The target was the chemotaxis protein CheW, from an unclassified member of the Spirochaetota.

Here is the target sequence: MPVETDINVTANSAQQYVTFIINNEIYGIEVLRVKEIVGMTTITPVPNSEKYLKGVINLRGLVVPVIDLRLKFNLPEKEYDAFTVILIVEHKNSLVGVIVDSVSDVITAKGKLQDVPNFHTSIEREVLKGVLNQDNNLIIILNPDIMLTAKDVESISEFGEDSAVDEEAKEKF

And here is the starting nanobody: QVQLQESGGGLVQPGGSLRLSCAASGTIRSSLLMGWYRQAPGKERELVASIFSGGYTQYAESVEGRFTISRDNVKNTLYLQMNSLKPEDTAMYYCRDHQRDSWGQGTQVTVSS

Backbone model:
């Protein structure tokens, strides 16, 4: 009888994810959607925005909105520390920064995503792509395309964030 | 796949310094995550230092303030400057590129009087 074939191998690469920690759980975003990983930098607040929309940063002259995933997932706030990073993620045809507790790894998936279990009631189902169970870890895969809502985009547009660009920005430090 | 080759290990007295290099066999573009790891006899491999594509660095508590990771994207080389070395730093040191899932073969660092 035919053995189960691994169709992902015929595509000449398995799907890769950047994995990170939020509130002691492991999450992942497709590696091709992550443009870079930077340390915390000055965030300019956006008025009248959701709490999870922390504001905008200056990334080498680009104004990039930044969200805090703990707040977006309705999890307790955590003081930022030396392990806190911002994942710069492609959101449609622009960028969004995603604050996470720490980056864990870049992994290669050994199988296909499974359906999202209901045990994650604090996480909106639309944000989730699925789950990997790999190497005794449960890894929750996020869909970066819906990280910002239409309301969030409106808040950023009304702010006129280009005026907040700091010409002395030191995004590489 | 990129092949990684570490060098610069050796025998050094406590308080001494070493600089490890990790040369790539092919072009290294900015990887999202690279790091140095070490493994002492009878212990598990542990992370020593990380560098992200944006240049941000992180260190294990045991080496913070003594070790410095850096990356030269032109030379395709990752470095680990190790100062104020202690006997506890004795280990095989490995370079890793997480995005390309590549490990080097390792270079031995021995800190002994």
């Amino acid at each position: 009888m035919p053995v189960e074939t691994d169709i992902n191998v015929t595509a000449n690469s398995a799907q890769q994810y950047v994995t990170f920690i939020i509130n002691n759980e492991i999450y992942g975003i497709e590696v091709l959607r992550v443009k870079e990983i930077v340390g915390m930098t000055t965030i300019t607040p956006v008025p009248n925005s959701e709490k999870y929309l922390k504001g905008v940063i200056n990334l080498r002259g680009l104004v990039v909105p930044v969200i805090d995933l703990r707040l977006k997932f309705n999890l307790p706030e955590k003081e930022y520390d030396a392990f806190t990073v911002i994942l710069i993620v492609e959101h449609k045809n622009s960028l969004v920064g995603v604050i996470v507790d720490s980056v864990s790894d870049v992994i290669t998936a050994k199988g296909k995503l499974q359906d999202v279990p209901n045990f994650h009631t604090s996480i909106e189902r639309e944000v989730l792509k699925g789950v990997l169970n790999q190497d005794n870890n449960l890894i929750i895969i996020l869909n970066p395309d819906i990280m910002l809502t239409a309301k969030d985009v409106e808040s950023i547009s009304e702010f006129g964030e280009d005026s907040a660009v700091d010409e002395e920005a030191k995004e590489k430090f | 796949q990129v092949q990684l080759q570490e060098s610069g290990g050796g025998l050094v007295q406590p308080g001494g310094s070493l600089r490890l290099s990790c040369a790539a066999s092919g072009t290294i573009r900015s990887s999202l995550l690279m790091g140095w790891y070490r493994q002492a006899p009878g212990k598990e491999r542990e992370l020593v230092a990380s560098i992200f594509s944006g240049g941000y660095t992180q260190y294990a508590e045991s080496v913070e303030g003594r070790f410095t990771i850096s990356r030269d994207n032109v030379k395709n080389t990752l470095y680990l400057q190790m100062n104020s070395l202690k006997p506890e730093d004795t280990a095989m040191y490995y370079c890793r590129d997480h995005q390309r899932d590549s490990w080097g073969q390792g270079t031995q660092v021995t800190v002994s009087s």

Every structure and outcome I'll describe was predicted by computer, and none has been tested at the bench.

The first mutant had tyrosine in place of Phe52, counting straight along the nanobody chain. This CDR2 phenylalanine rested against the target's Ile37, Val85 and Val103. The computed result was weaker binding, so the starting sequence remained the working design. Tyrosine touched the same residues, and the binder's Arg96 even gained a salt bridge to the target's Asp105. A hydroxyl may have been unwelcome on that greasy patch, but the contacts alone didn't explain the loss.

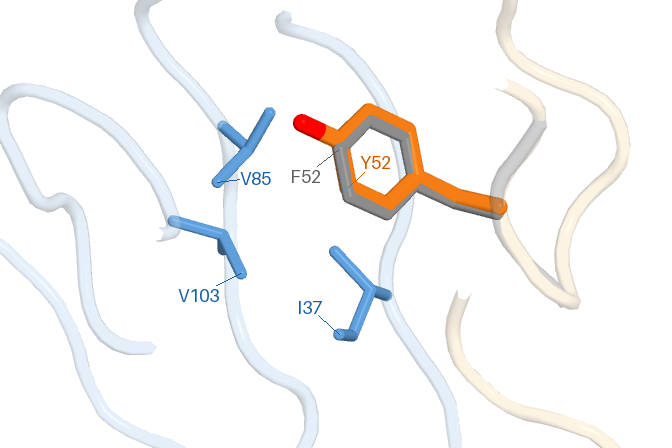
Tyrosine (new, orange) in place of Phe52 (old, gray), with target residues Ile37, Val85 and Val103 in blue. Dashes in these pictures mark polar contacts in a single prediction; some don't hold up in repeat predictions, and the text doesn't count them.

Next came isoleucine in place of Leu33, in CDR1, together with serine in place of Gly54, in CDR2. The leucine had touched the target's Asp105, while the glycine had hydrogen-bonded to its Ile37, backbone to backbone. This mutant was predicted to be better able to bind, and it became the working design. Ile33 reached the target's Ile37 and Val106 as well as Asp105. Ser54 still bonded to the Ile37 backbone and also lay against the target's Glu36 and Val38. That broader contact probably outweighed some losses: the binder's Leu32 and Ser53 eased away from Glu36, and Ser53 gave up its bond to Ile37. I can't credit either swap alone.

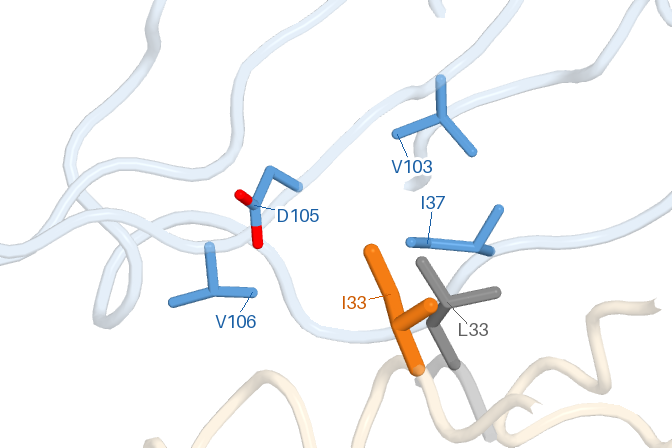
Isoleucine in place of Leu33, with target residues Ile37, Val103, Asp105 and Val106.

On this new background, tyrosine in place of Phe52 came up again. Here the phenylalanine touched the target's Ile37 and Val103. The modelling suggested essentially unchanged binding, and the swap wasn't kept. Tyrosine held the same contacts, so its hydroxyl seemed to add nothing. Notice that the cost of a swap depended on the sequence around it.

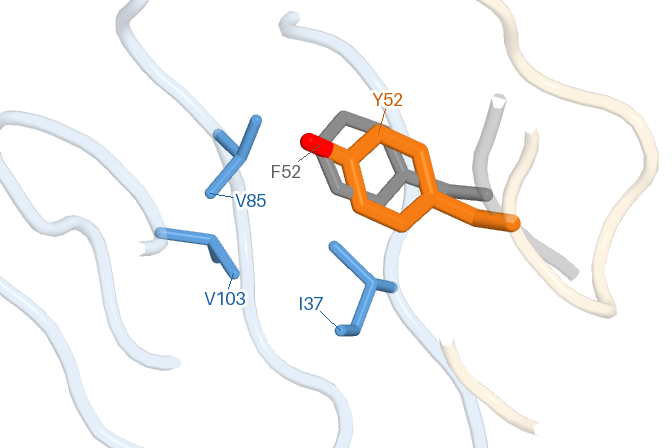
Tyrosine in place of Phe52, beside the target's Ile37, Val85 and Val103.

Now consider phenylalanine in place of Leu32, a CDR1 residue that leaned on the target's Val34. My read of the prediction was a large loss in affinity, and leucine stayed. The ring touched the target's Val34, Lys35 and Glu36, but the binder's Ile33 came off Ile37, and its Ser54 came off Val38. The extra bulk probably pried those neighbors away.

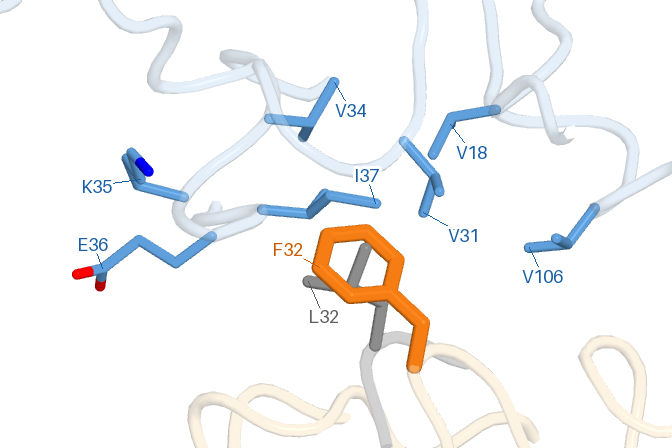
Phenylalanine in place of Leu32, with target residues including Val34, Lys35 and Glu36.

Another mutant combined tyrosine in place of Ile33 with threonine in place of Ser54. On the target, the isoleucine had covered Ile37, Asp105 and Val106, and the serine had met Glu36, Val38 and the Ile37 backbone. When these swaps entered the working design, predicted binding weakened sharply, and both were dropped. No reliable bound arrangement emerged. Both side chains had grown, so crowding was plausible, though I can't say at which position.

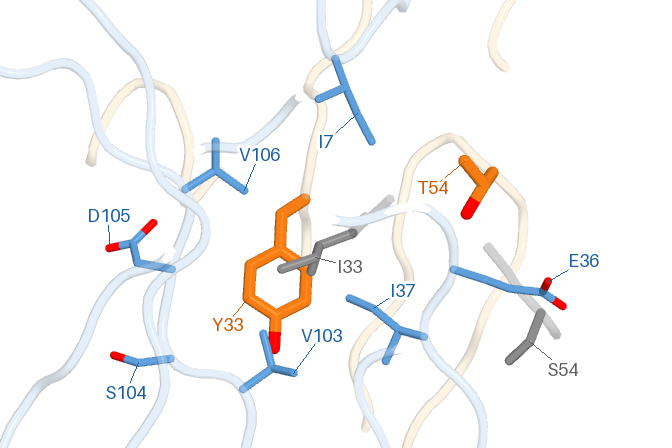
Tyrosine in place of Ile33 and threonine in place of Ser54, with target residues including Glu36, Ile37 and Asp105.

Then came asparagine in place of Ser53, a CDR2 residue that by now only grazed the target's Glu36 and Ile37. The computation gave tighter binding, and the swap was carried forward. Asn53 hydrogen-bonded to the target's backbone at Lys35 and Ile37 and settled against Glu36. Its amide reaches farther than a serine hydroxyl and can both donate and accept hydrogen bonds, which likely suited this strand's accessible backbone.

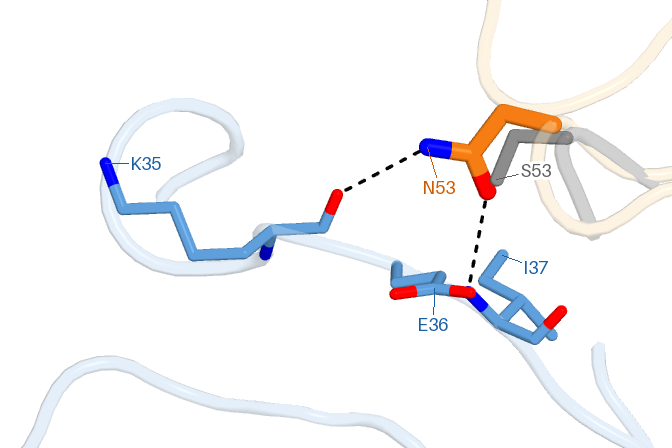
Asparagine in place of Ser53, with the target's Lys35, Glu36 and Ile37.

The next mutant had phenylalanine in place of Leu32 and lysine in place of Tyr56. The leucine had touched the target's Val34. The tyrosine, in CDR2, had lain across the target's Val38, Gly39 and Val85 and bonded to its Ala82 backbone. This pair was expected to leave the nanobody far less able to bind, and it was set aside. The binder shifted, with Phe32 meeting the target's Val18, Val31 and Val34, and Lys56 keeping only Gly39. The binder's Gln58 also lost its bond to Ala82. Phenylalanine had already hurt by itself, but losing the tyrosine may have contributed.

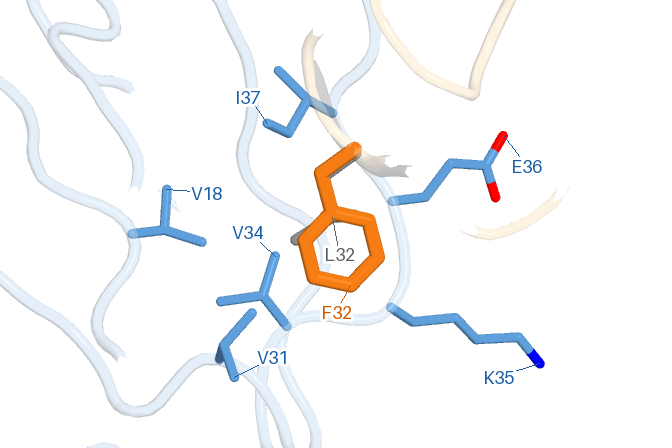
Phenylalanine in place of Leu32, with target residues including Val18, Val31 and Val34.

What about threonine in place of Gln58? This CDR2 glutamine had bonded to the target's backbone at Ala82 and Phe83 while resting on Phe83. The prediction suggested unchanged binding, and glutamine stayed. Threonine kept the Phe83 contact without the hydrogen bonds, so perhaps those bonds were worth little more than bonds to water.

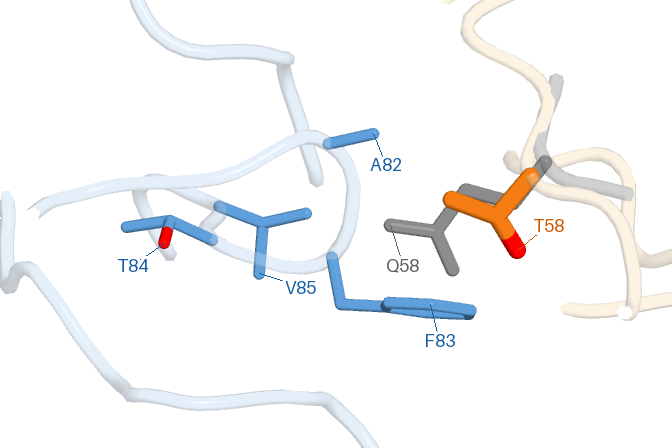
Threonine in place of Gln58, with the target's Ala82 through Val85.

Leucine in place of Phe52 arrived together with threonine in place of Ser54. The ring had sat on the target's Ile37 and Val103, and the serine along its Glu36 to Val38 stretch. I read this prediction as a steep drop in affinity, and neither swap survived. The binder couldn't be placed with confidence. Threonine had featured in an earlier collapse, which made its extra methyl group a suspect, but it was never tested alone.

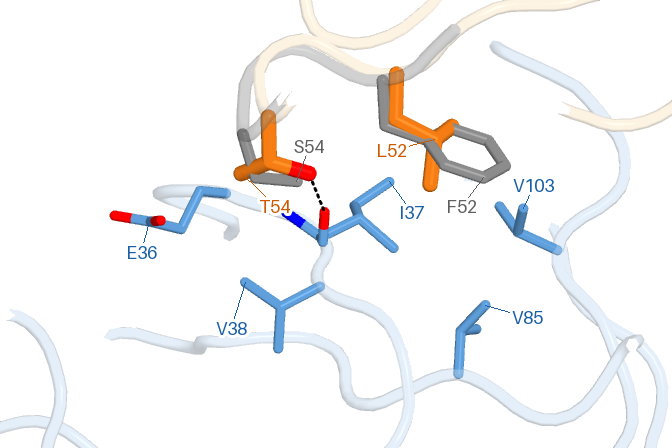
Leucine in place of Phe52 and threonine in place of Ser54, with target residues including Ile37, Val38 and Val103.

Then we had isoleucine in place of Leu32 and glutamine in place of Arg96. The leucine had contacted the target's Val34, and the CDR3 arginine had formed a salt bridge with its Asp105. With these swaps introduced, modelled binding was much weaker, and the working design stood. There was no trustworthy complex to inspect. The lost charge pair, the altered branching at position 32, or both could have been responsible.

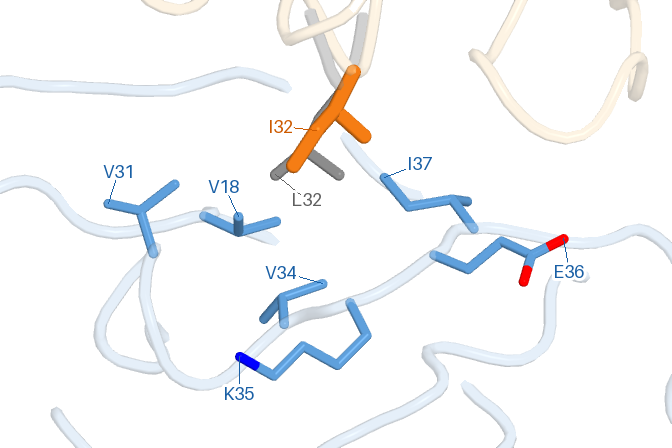
Isoleucine in place of Leu32, overlaid on the earlier design's pose, with target residues including Val31 and Val34.

Also in CDR3 were asparagine in place of His98 and asparagine in place of Gln99. Both old residues had touched the target's Val106. The histidine had also hydrogen-bonded to the target's Asp105, and the glutamine's backbone to its Gln16. Computed binding was about the same, and the pair wasn't adopted. The hydrogen bonds persisted, and only position 99 let go of Val106. Asparagine apparently stood in for histidine, and a backbone bond needn't depend on the side chain.

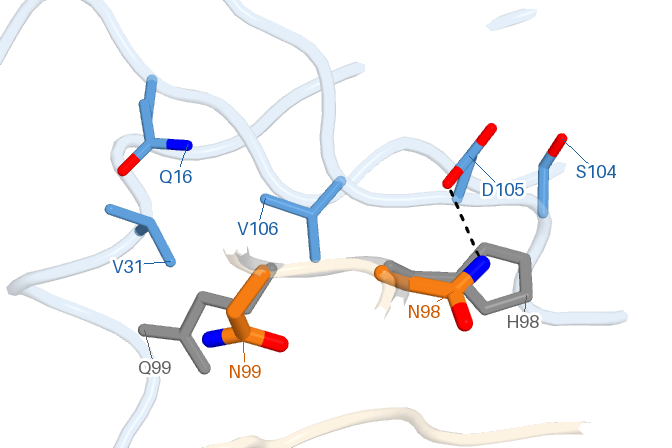
Asparagines in place of His98 and Gln99, with target residues including Gln16, Asp105 and Val106.

Next was asparagine in place of Tyr56, whose target partners were Val38, Gly39, Val85 and the Ala82 backbone. This mutant was predicted to be less able to bind, so tyrosine remained. Asparagine merely brushed Gly39, and was probably too short to span the surface the ring had covered.

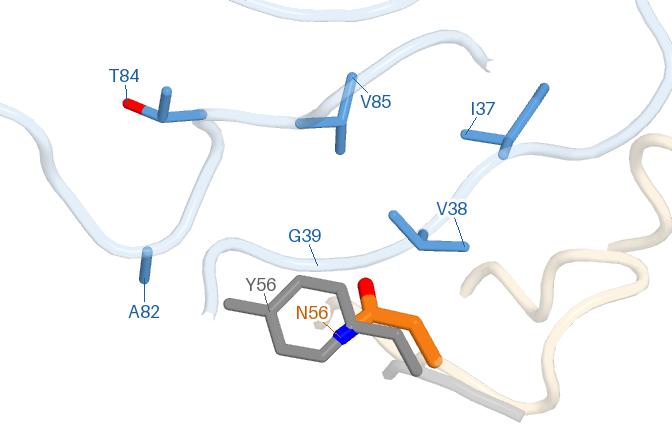
Asparagine in place of Tyr56, with target residues including Val38, Gly39, Ala82 and Val85.

Tyrosine in place of Asn53 changed the residue that touched the target's Glu36 and bonded to the backbone on either side. The modelling suggested far poorer binding, and the swap was discarded. With no dependable pose, I can only infer that a large ring couldn't reproduce the compact amide's bonds.

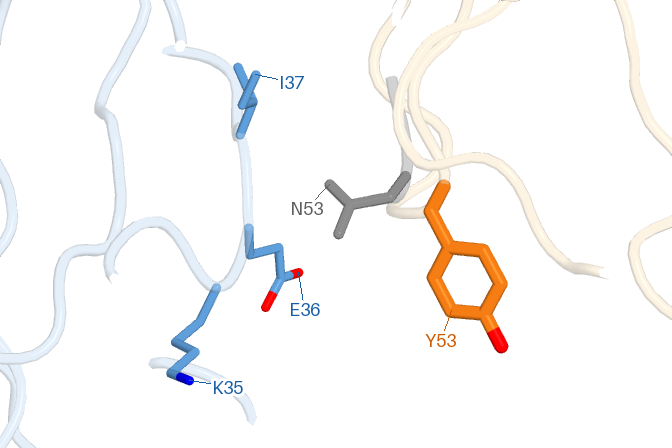
Tyrosine in place of Asn53, overlaid on the earlier design's pose, with the target's Lys35, Glu36 and Ile37.

Isoleucine in place of Tyr56 returned us to the ring spanning the target's Val38, Gly39, Val85 and Ala82. My read of the computation was a loss in affinity, and tyrosine stayed again. Isoleucine held Val38 and Gly39 but missed Val85 and the bond to Ala82. Being hydrophobic apparently wasn't enough without tyrosine's reach.

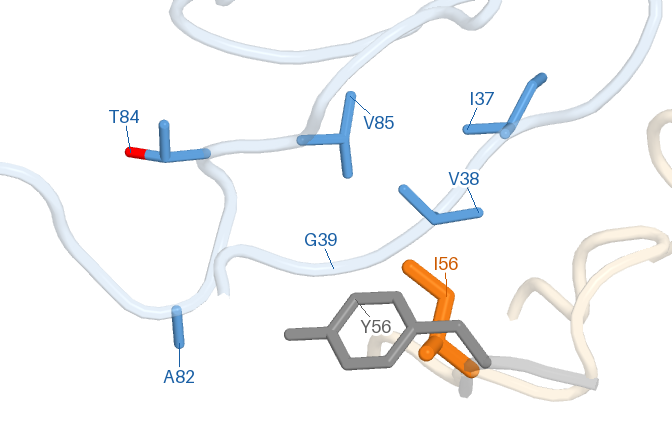
Isoleucine in place of Tyr56, with target residues including Val38, Gly39, Ala82 and Val85.

Farther along CDR2 came lysine in place of Tyr59, which had only skimmed the target's Phe83. When this swap was introduced, predicted binding hardly moved, and it wasn't retained. Lysine was just as peripheral, which probably explained why its charge mattered so little.

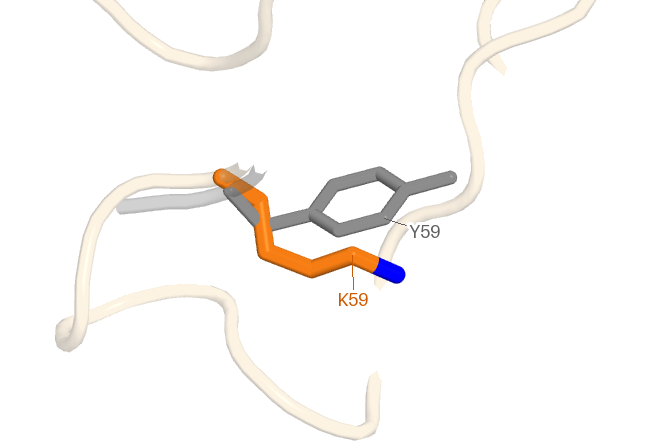
Lysine in place of Tyr59, with no target residue near enough to draw.

Phenylalanine in place of Tyr59 removed the hydroxyl from that same residue at the fringe of the target's Phe83. Computed binding was essentially unaltered, and the working design kept its tyrosine. The new ring still scarcely reached the target, and an added contact between the binder's His98 and the target's Asp105 brought no evident benefit.

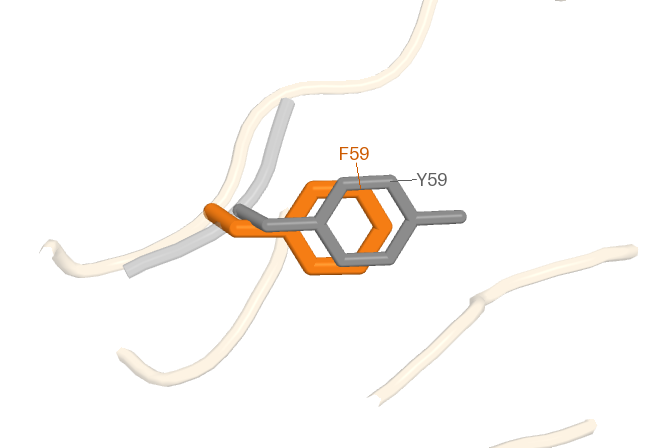
Phenylalanine in place of Tyr59, with no target residue within drawing range.

Lysine in place of Asn53 again replaced the amide that lay on the target's Glu36 and bonded to its Lys35 and Ile37 backbone. This mutant was expected to be much less able to bind, and asparagine stayed. Lysine found no lasting partner, even with Glu36 nearby, and the binder's Ser54 slipped off Glu36 and Val38. A long, flexible side chain probably couldn't hold the loop against the strand.

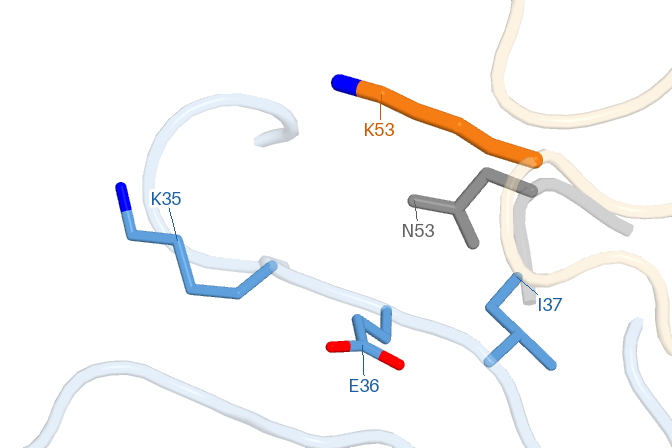
Lysine in place of Asn53, with the target's Lys35, Glu36 and Ile37.

So the best design overall carried isoleucine in place of Leu33, asparagine in place of Ser53 and serine in place of Gly54. It was predicted to bind far better than the start, with a confidently modelled interface.

Here is its sequence: QVQLQESGGGLVQPGGSLRLSCAASGTIRSSLIMGWYRQAPGKERELVASIFNSGYTQYAESVEGRFTISRDNVKNTLYLQMNSLKPEDTAMYYCRDHQRDSWGQGTQVTVSS

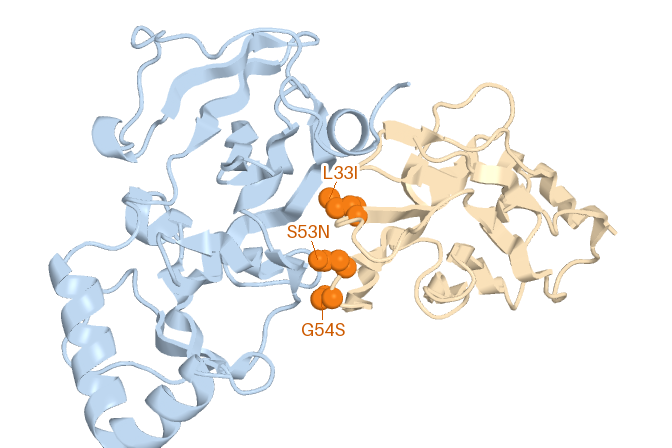
The whole final complex, with the target pale blue, the binder pale orange and the changed side chains as orange spheres.

What did this target want from a binder? The predictions favored a CDR2 fitted closely to the target strand from Lys35 to Val38. That meant a compact amide at binder position 53 to bond with the backbone, a small serine at 54, phenylalanine at 52 on the hydrophobic patch, and tyrosine at 56 to reach the target's Val85 and Ala82. In CDR1 they favored leucine at 32 and isoleucine at 33, whose gain came jointly with Ser54. In CDR3, Arg96 and a hydrogen-bonding side chain at 98 met the target's Asp105. Binder positions 58, 59, 98 and 99 tolerated the swaps tried.

The predictions argued against phenylalanine at 32, a long or bulky residue at 53, and a shorter one at 56. Treat tyrosine at 33, leucine at 52, threonine at 54, isoleucine at 32 and the loss of Arg96 with caution too, remembering that each fared badly only as half of a pair and was never tried alone.